# Shaping an antibody Fv against a Paenibacillus TfoX domain

The starting design is an antibody Fv modelled against a TfoX N-terminal domain-containing protein from Paenibacillus, possibly just one domain of it.

Target: MLYIGKLCLKYEGKAFASFFEEEMVFKLSGAPHANALQLAGAQLFDPSGKKRPMKDWVQVPYAHVESWMDYAEAALNQLREAGA

Starting design: VH: EVQLQESGPSLVKPSQTLSLTCSVTGDSVTSDYWSWIRKFPGNKLEYMGYISYSGETEYHPSLKSRISITRDTSKNQHYLQLSSVTTEDTATYYCANVDGDYWGEGTLVTVSA VL: DIVLTQSPATLSVTPGDSVSLSCRASQSVIMFLHWYQQKSHESPRLLIKYLRLRESGIPSRFSGSGSGTDFTLSINSVETEDFGMYFCQQSKEDPYTFGGGTKLEIK

Predicted structure:
């Protein structure tokens, strides 16, 4: 579980997004994952800084704040569908 | 199922310390951020502060000199202490997790001579 | 401190009406704005987190919208169980703060 700050977005106990160092990190797969990684400055989340990124988690800079809710909803929807 | 329950005295005299306990069941106190919120007469809510999973605290600046939030991981409880109370501290006190998913039932504390 | 100003203070409606409750922040909270319902003698109940993410078990007639400093809670076709207090709360910056509330009451 991603546990890097006090604001970890959860659904039924499972995290799907987090606020980290003034940026957002989203658990994504498929097209939303690819689209998020194409945003300027976005990268796979690497909380240790030791080049060990978490493949499903995309860190999105504040420059894209207007898209954050779209990615949060995508992450939540994917989590709900996976549990269906 | 996570449940929270406040306990402590319902009447406190001015200048005394208000002390409340939040008992957590169904989850560990070290797995979340735990907070205290109070509701004044007139339906005004104040976020008093919280304690992190690692034991670090954050307090409302207006309460900073009088408030302490602590925890006991062996009892799975967290606590509020508010010193030097006045009648303006009369409120219903709630414990909750920071995300707002779980709330205690609340306990009315009246500060009166 | 970020001040949240809710309006109107009281909203009187008939069941079946659709309503909008306003919350304005003194500075941007981005999407870190949440909505609670509190009925008499009950604890607050989280309705919507992070602008528009509805909590589990909350009816679809509740929705959130807005951005930055202006936020709206919408209730489509108010039901009798919806009457009570509604609060917005921000978690962008410490100290976390609540709005002053809107009372939704039967006309």
């Amino acid at each position: 579980m991603l546990y890097i700050g006090k604001l970890c977005l959860k659904y039924e106990g499972k995290a799907f997004a987090s606020f980290f160092e003034e940026e957002m990190v989203f658990k994504l797969s498929g097209a939303p994952h690819a689209n998020a990684l194409q945003l300027a400055g976005a990268q796979l989340f690497d909380p240790s800084g030791k080049k060990r990124p978490m493949k499903d988690w995309v860190q999105v800079p504040y420059a894209h704040v207007e898209s954050w809710m779209d990615y949060a909803e995508a992450a939540l929807n994917q989590l709900r569908e996976a549990g269906a | 199922e996570v449940q929270l329950q406040e306990s402590g005295p319902s009447l406190v005299k001015p200048s005394q310390t208000l002390s409340l306990t939040c008992s957590v069941t169904g989850d560990s106190v070290t797995s979340d951020y735990w907070s205290w919120i109070r509701k004044f007469p007139g339906n005004k809510l104040e976020y008093m502060g919280y304690i992190s999973y690692s034991g670090e605290t954050e307090y409302h600046p207006s309460l900073k000199s009088r408030i302490s939030i602590t925890r006991d991981t062996s009892k799975n409880q967290h606590y509020l202490q508010l010193s030097s109370v006045t009648t303006e501290d009369t409120a219903t006190y709630y414990c909750a997790n920071v995300d707002g998913d779980y709330w205690g039932e609340g306990t009315l504390v009246t500060v009166s001579a | 401190d970020i001040v949240l100003t809710q309006s109107p203070a009281t909203l009187s409606v008939t069941p079946g009406d659709s309503v909008s409750l306003s919350c304005r922040a003194s500075q941007s909270v981005i999407m870190f704005l949440h909505w609670y319902q509190q009925k008499s003698h009950e604890s607050p109940r989280l309705l919507i987190k992070y602008l528009r993410l509805r909590e589990s078990g909350i009816p679809s007639r509740f929705s959130g919208s807005g951005s930055g400093t202006d936020f709206t809670l919408s209730i489509n076709s108010v039901e009798t169980e919806d009457f009570g207090m509604y609060f917005c709360q921000q978690s962008k910056e410490d100290p976390y703060t609540f709005g002053g509330g809107t009372k939704l009451e039967i006309k």

VH and VL are each numbered sequentially. All structures and outcomes here come from computation, not from experiment.

VH Y33, Y50 and Y53 lie along the target's N-terminal loop, where VL D94 forms a salt bridge with target K6. VL CDR-L1 and CDR-L2 cover a largely hydrophobic surface that includes target L7, L9, F19, M24, W68 and M69, while VL R52 pairs with target D70 and E73 on a helix. This design is the first baseline, the best so far against which each trial is judged.

## VL L51A/S91M

Q: What follows from L51A/S91M in CDR-L2 and CDR-L3?

A: Predicted affinity decreases, and the baseline stays. VL M91 packs against target L7, which serine only grazes, but A51 gives up leucine's contact with target M69. That loss may outweigh the gain, though neither replacement is tested alone.

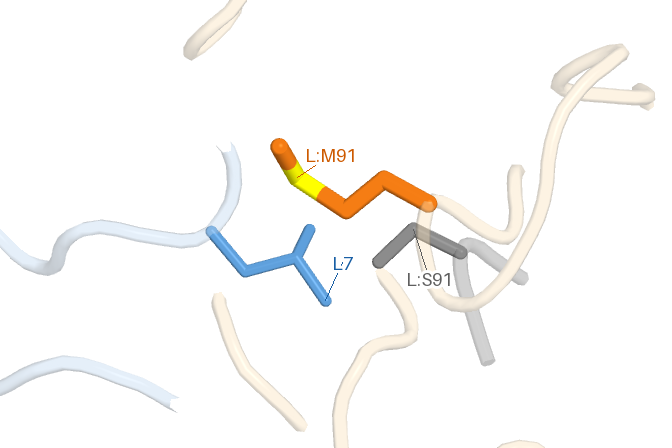
VL S91M beside target L7, with the old side chain gray, the new one orange and target residues blue. Each close-up shows one of several predicted models, with close polar atoms joined by dashes; the description keeps to bonds found in a majority of the models.

## VH Y33H / VL F32V

Q: How does the Fv fare with VH Y33H and VL F32V, one in each CDR1?

A: It is predicted to bind far worse and is set aside. In the baseline, VH Y33 lies against target G5 and K6 and hydrogen-bonds to the K6 backbone, while VL F32 covers target L7 and F19. Smaller side chains may leave gaps, but no reliable pose emerges to show this.

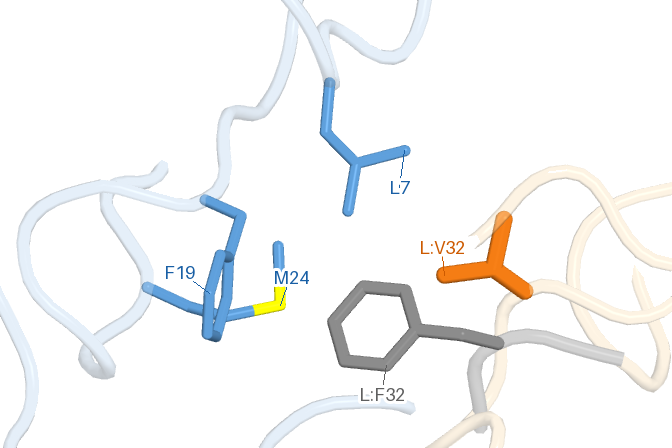
VL F32V with target L7, F19 and M24.

## VH Y53F / VL L53N

Q: What do VH Y53F and VL L53N do in the CDR2 loops?

A: Predicted affinity decreases sharply, so neither is kept. The variant cannot be placed with confidence. VH Y53, which rests on target Y3, loses only a hydroxyl. Putting a polar amide where VL L53 meets target F16, M69 and E73 seems the likelier cause, though this is not isolated.

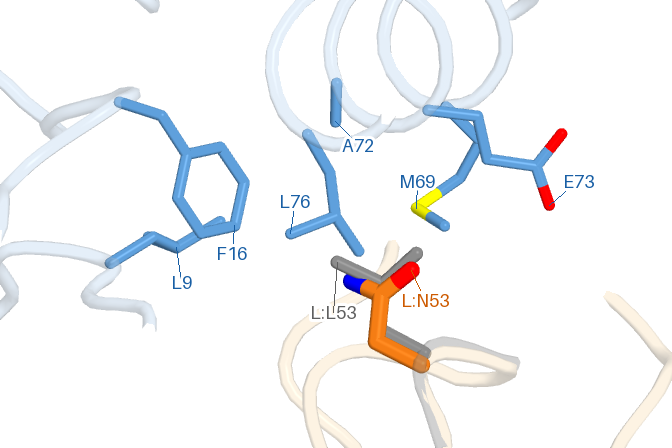
VL L53N, laid onto the earlier design's pose, near target F16, M69 and E73.

## VH Y33E / VL I30S

Q: What is the effect of VH Y33E with VL I30S?

A: The design is predicted to bind much worse, leaving the baseline unchanged. Its pose is uncertain. Glutamate might seem to suit target K6, but it removes the ring lying against that residue, and serine removes the hydrophobic bulk touching target Y62 and W68. Either could matter.

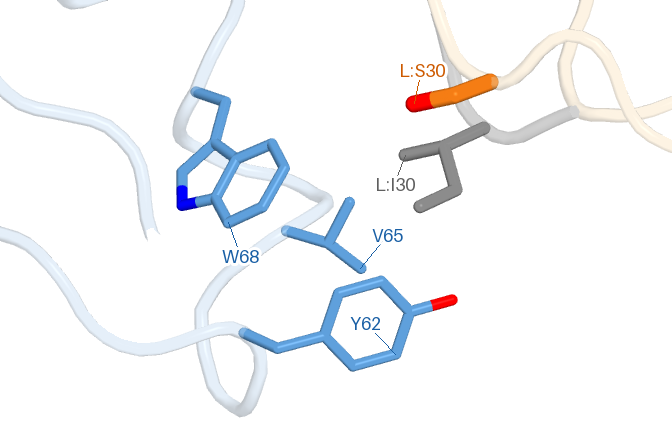
VL I30S with target Y62, V65 and W68.

## VL Y50I

Q: What happens with VL Y50I in CDR-L2?

A: Predicted affinity increases, and this becomes the baseline. Isoleucine keeps tyrosine's contact with target L9 and adds target M69, suggesting that a compact, branched side chain fits better between strand and helix. Farther along, VL S56 now touches target Y11 and E12 and hydrogen-bonds to the latter.

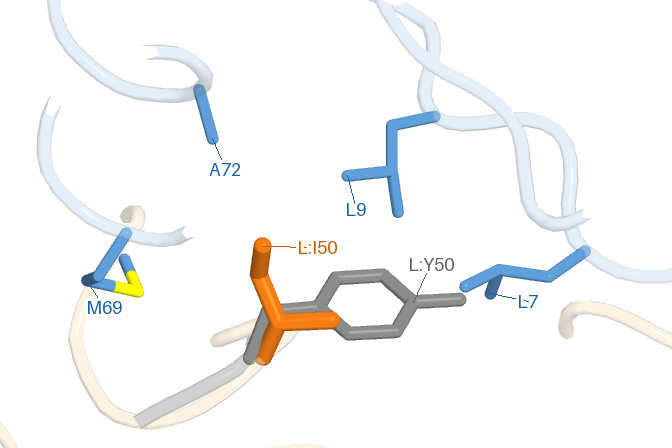
VL Y50I among target L7, L9, M69 and A72.

## VH D32N / VL S91W

Q: How does VH D32N in CDR-H1 combine with VL S91W in CDR-L3?

A: The pair is predicted to bind worse and is dropped. VH D32 forms a salt bridge with target K10 in the baseline, whereas neutral asparagine hardly reaches it. VL W91 gains packing against target L7, but, as with methionine, this does not bring the pair out ahead.

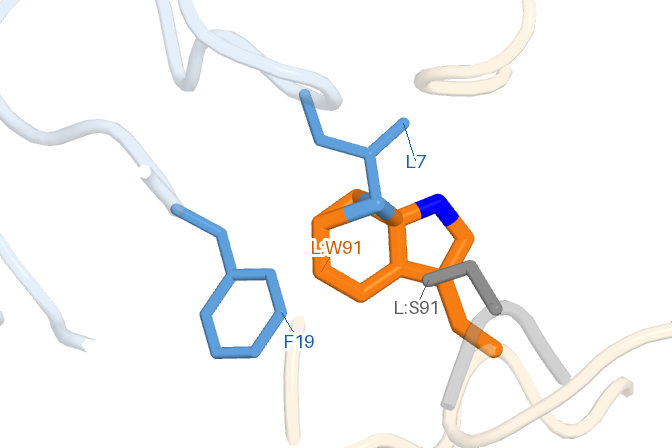
VL S91W near target L7 and F19.

## VH Y53P / VL K92L

Q: Where do VH Y53P in CDR-H2 and VL K92L in CDR-L3 take the design?

A: It is predicted to bind better, and both replacements enter the baseline. By now VH Y53 only brushes target I4, whereas proline packs against target Y3 and may also stiffen the loop. Neither lysine nor leucine at VL 92 holds a steady contact, so the credit cannot be assigned.

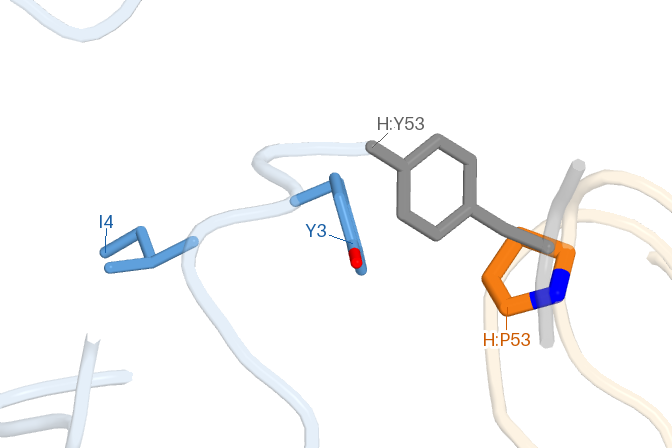
VH Y53P beside target Y3 and I4.

## VL R52M

Q: What does VL R52M change in CDR-L2?

A: Predicted affinity decreases, so arginine stays. Methionine still touches target M69 but cannot form the salt bridge with target E73. The position appears to need positive charge as well as a long side chain.

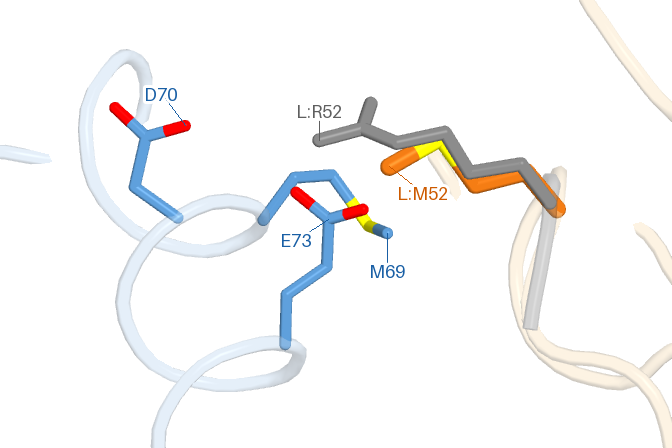
VL R52M with target M69, D70 and E73.

## VL I50S/S56G

Q: How does CDR-L2 respond to VL I50S/S56G?

A: Predicted affinity decreases steeply, and the baseline holds. VL S50 keeps target L9 but loses M69, and G56 gives up target Y11 and E12. VH D99 also loses its hold on target L7 and the C8 backbone. New contacts elsewhere, including VL I30 with target W68, apparently cannot compensate.

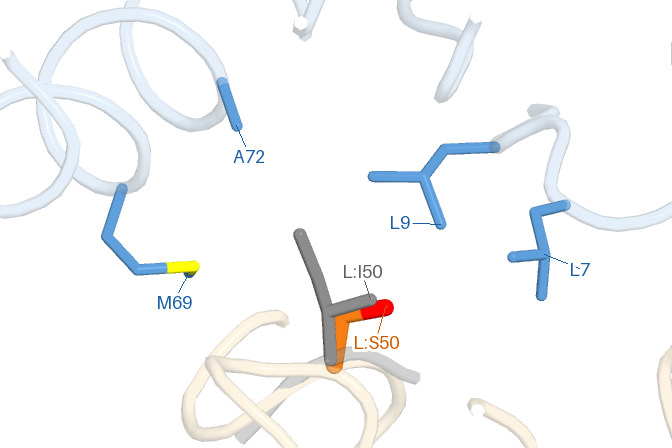
VL I50S among target L7, L9, M69 and A72.

## VL D94Q

Q: What comes of VL D94Q in CDR-L3?

A: The variant is predicted to bind worse and is not kept. The salt bridge with target K6 gives way to a glancing contact, and VH Y50 and V98 lose that lysine too. Aspartate probably holds it where these neighbours can reach it.

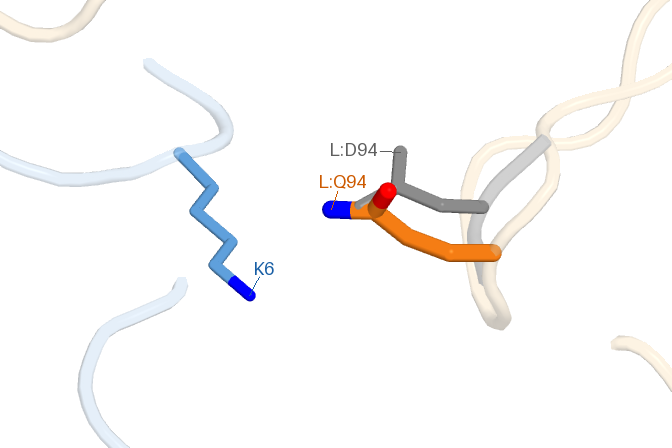
VL D94Q beside target K6.

## VL I50Y

Q: What does VL I50Y do in the current baseline?

A: Predicted affinity decreases, so isoleucine remains. The restored tyrosine touches target L9 but not M69. Despite extra packing by VL I30, the VH D32 salt bridge with target K10 disappears, as do contacts from VH V98 and D99. The ring may shift how the whole Fv sits.

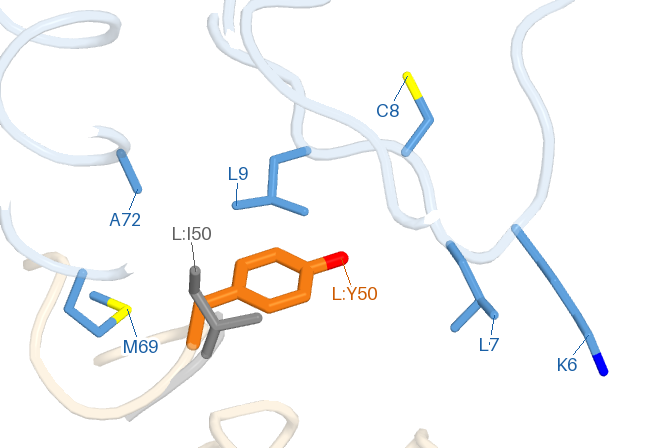
VL I50Y with target K6, L7, C8, L9, M69 and A72.

## VH V98K / VL F32I

Q: What results from VH V98K in CDR-H3 with VL F32I in CDR-L1?

A: This combination is predicted to bind worse and is discarded. VL F32 spans target L7, F19, M24 and W68, while isoleucine retains only F19. VH K98 trades packing against target K6 for a hydrogen bond to its backbone, and VH Y33 and Y50 stop packing there. Lost coverage and neighbouring positive charges could both contribute.

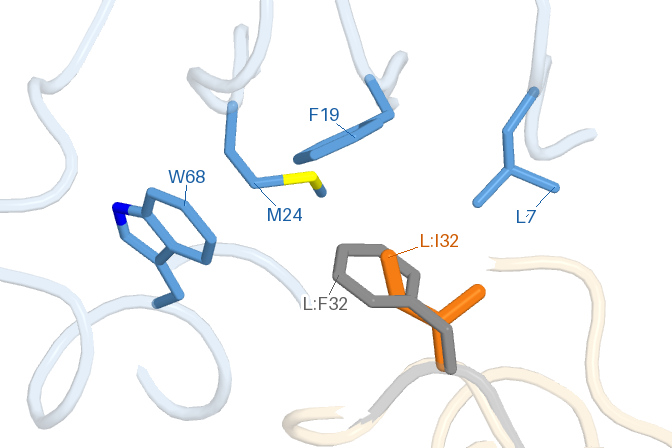
VL F32I with target L7, F19, M24 and W68.

## VH Y33Q / VL S56T

Q: How do VH Y33Q and VL S56T perform together?

A: Predicted affinity decreases, and the baseline is retained. VH Q33 still touches target Y3 but loses tyrosine's hydrogen bond to it and its packing against target K6. VL T56 only skims target Y11 and loses E12, perhaps because its added methyl fits poorly. Their separate costs are unknown.

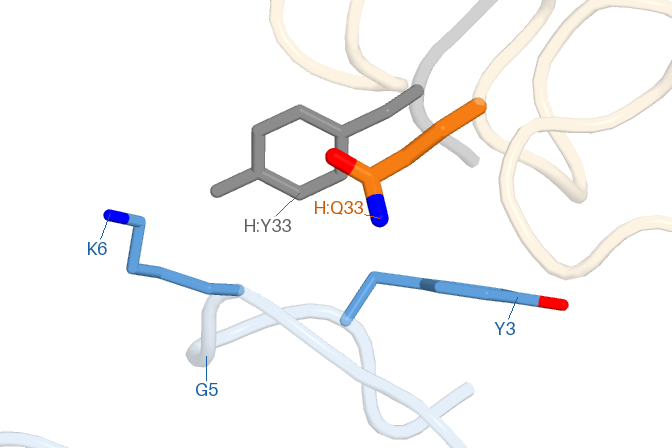
VH Y33Q near target Y3, G5 and K6.

## VL I50Y/R52E

Q: What is the outcome of VL I50Y/R52E?

A: It is predicted to bind far worse and is not carried forward. No dependable pose is found. I50Y alone causes a smaller decline, so R52E probably adds to it, replacing the salt bridge to target E73 with repulsion near target D70 and E73.

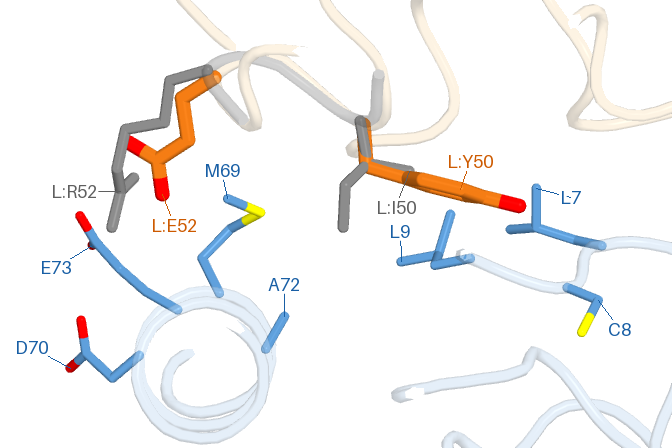
VL I50Y/R52E, laid onto the earlier design's pose, near target L9, M69, D70 and E73.

## VH S31I/D99I

Q: What does VH S31I/D99I do in CDR-H1 and CDR-H3?

A: The design is predicted to bind worse, so the baseline stands. VH S31 only grazes target M1, and I31 makes no lasting contact. VH I99 packs against target L7 and L9 but forfeits aspartate's salt bridge with target K10 and hydrogen bond to the C8 backbone, the likelier source of the decline.

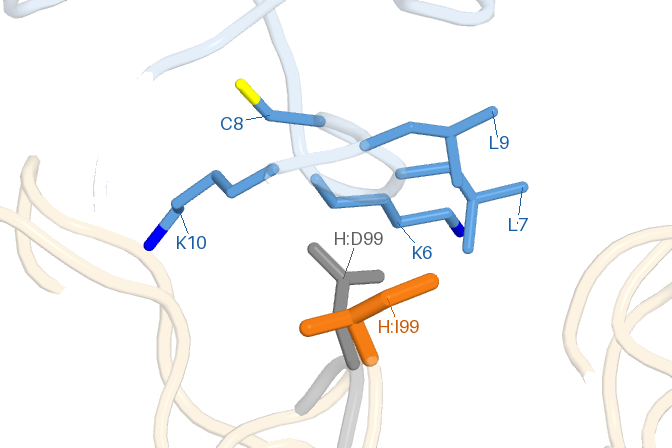
VH D99I along target K6, L7, C8, L9 and K10.

## What this target wants

The best design carries VH Y53P and VL Y50I/K92L. It is predicted to bind far better than the start, with a moderately confident interface.

Final design: VH: EVQLQESGPSLVKPSQTLSLTCSVTGDSVTSDYWSWIRKFPGNKLEYMGYISPSGETEYHPSLKSRISITRDTSKNQHYLQLSSVTTEDTATYYCANVDGDYWGEGTLVTVSA VL: DIVLTQSPATLSVTPGDSVSLSCRASQSVIMFLHWYQQKSHESPRLLIKILRLRESGIPSRFSGSGSGTDFTLSINSVETEDFGMYFCQQSLEDPYTFGGGTKLEIK

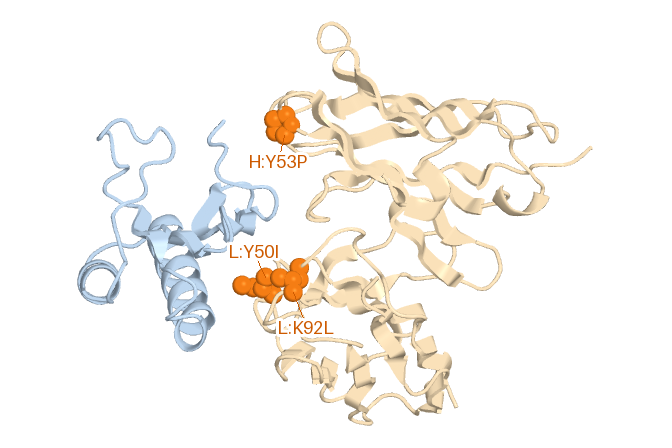
The whole final complex, with the target pale blue, the binder pale orange and side chains that differ from the start as orange spheres.

The predictions favor hydrophobic coverage from VL: an aromatic ring at 32, compact isoleucine at 50 bridging target L9 and M69, and leucines at 51 and 53 against the helix. Around that core they favor complementary charges: VL R52 for target E73, VL D94 for target K6, and VH D32, D99 and D101 for target K10. VH Y33, Y50, P53 and V98 line the target's N-terminal loop, and small, polar VL S56 meets target Y11 and E12.

The clearest things to avoid are tyrosine at VL 50 and loss of charge at VL 52 or 94. Paired replacements also argue, less firmly, against shrinking the hydrophobic side chains, replacing VH Y33, or giving up a salt bridge for extra packing.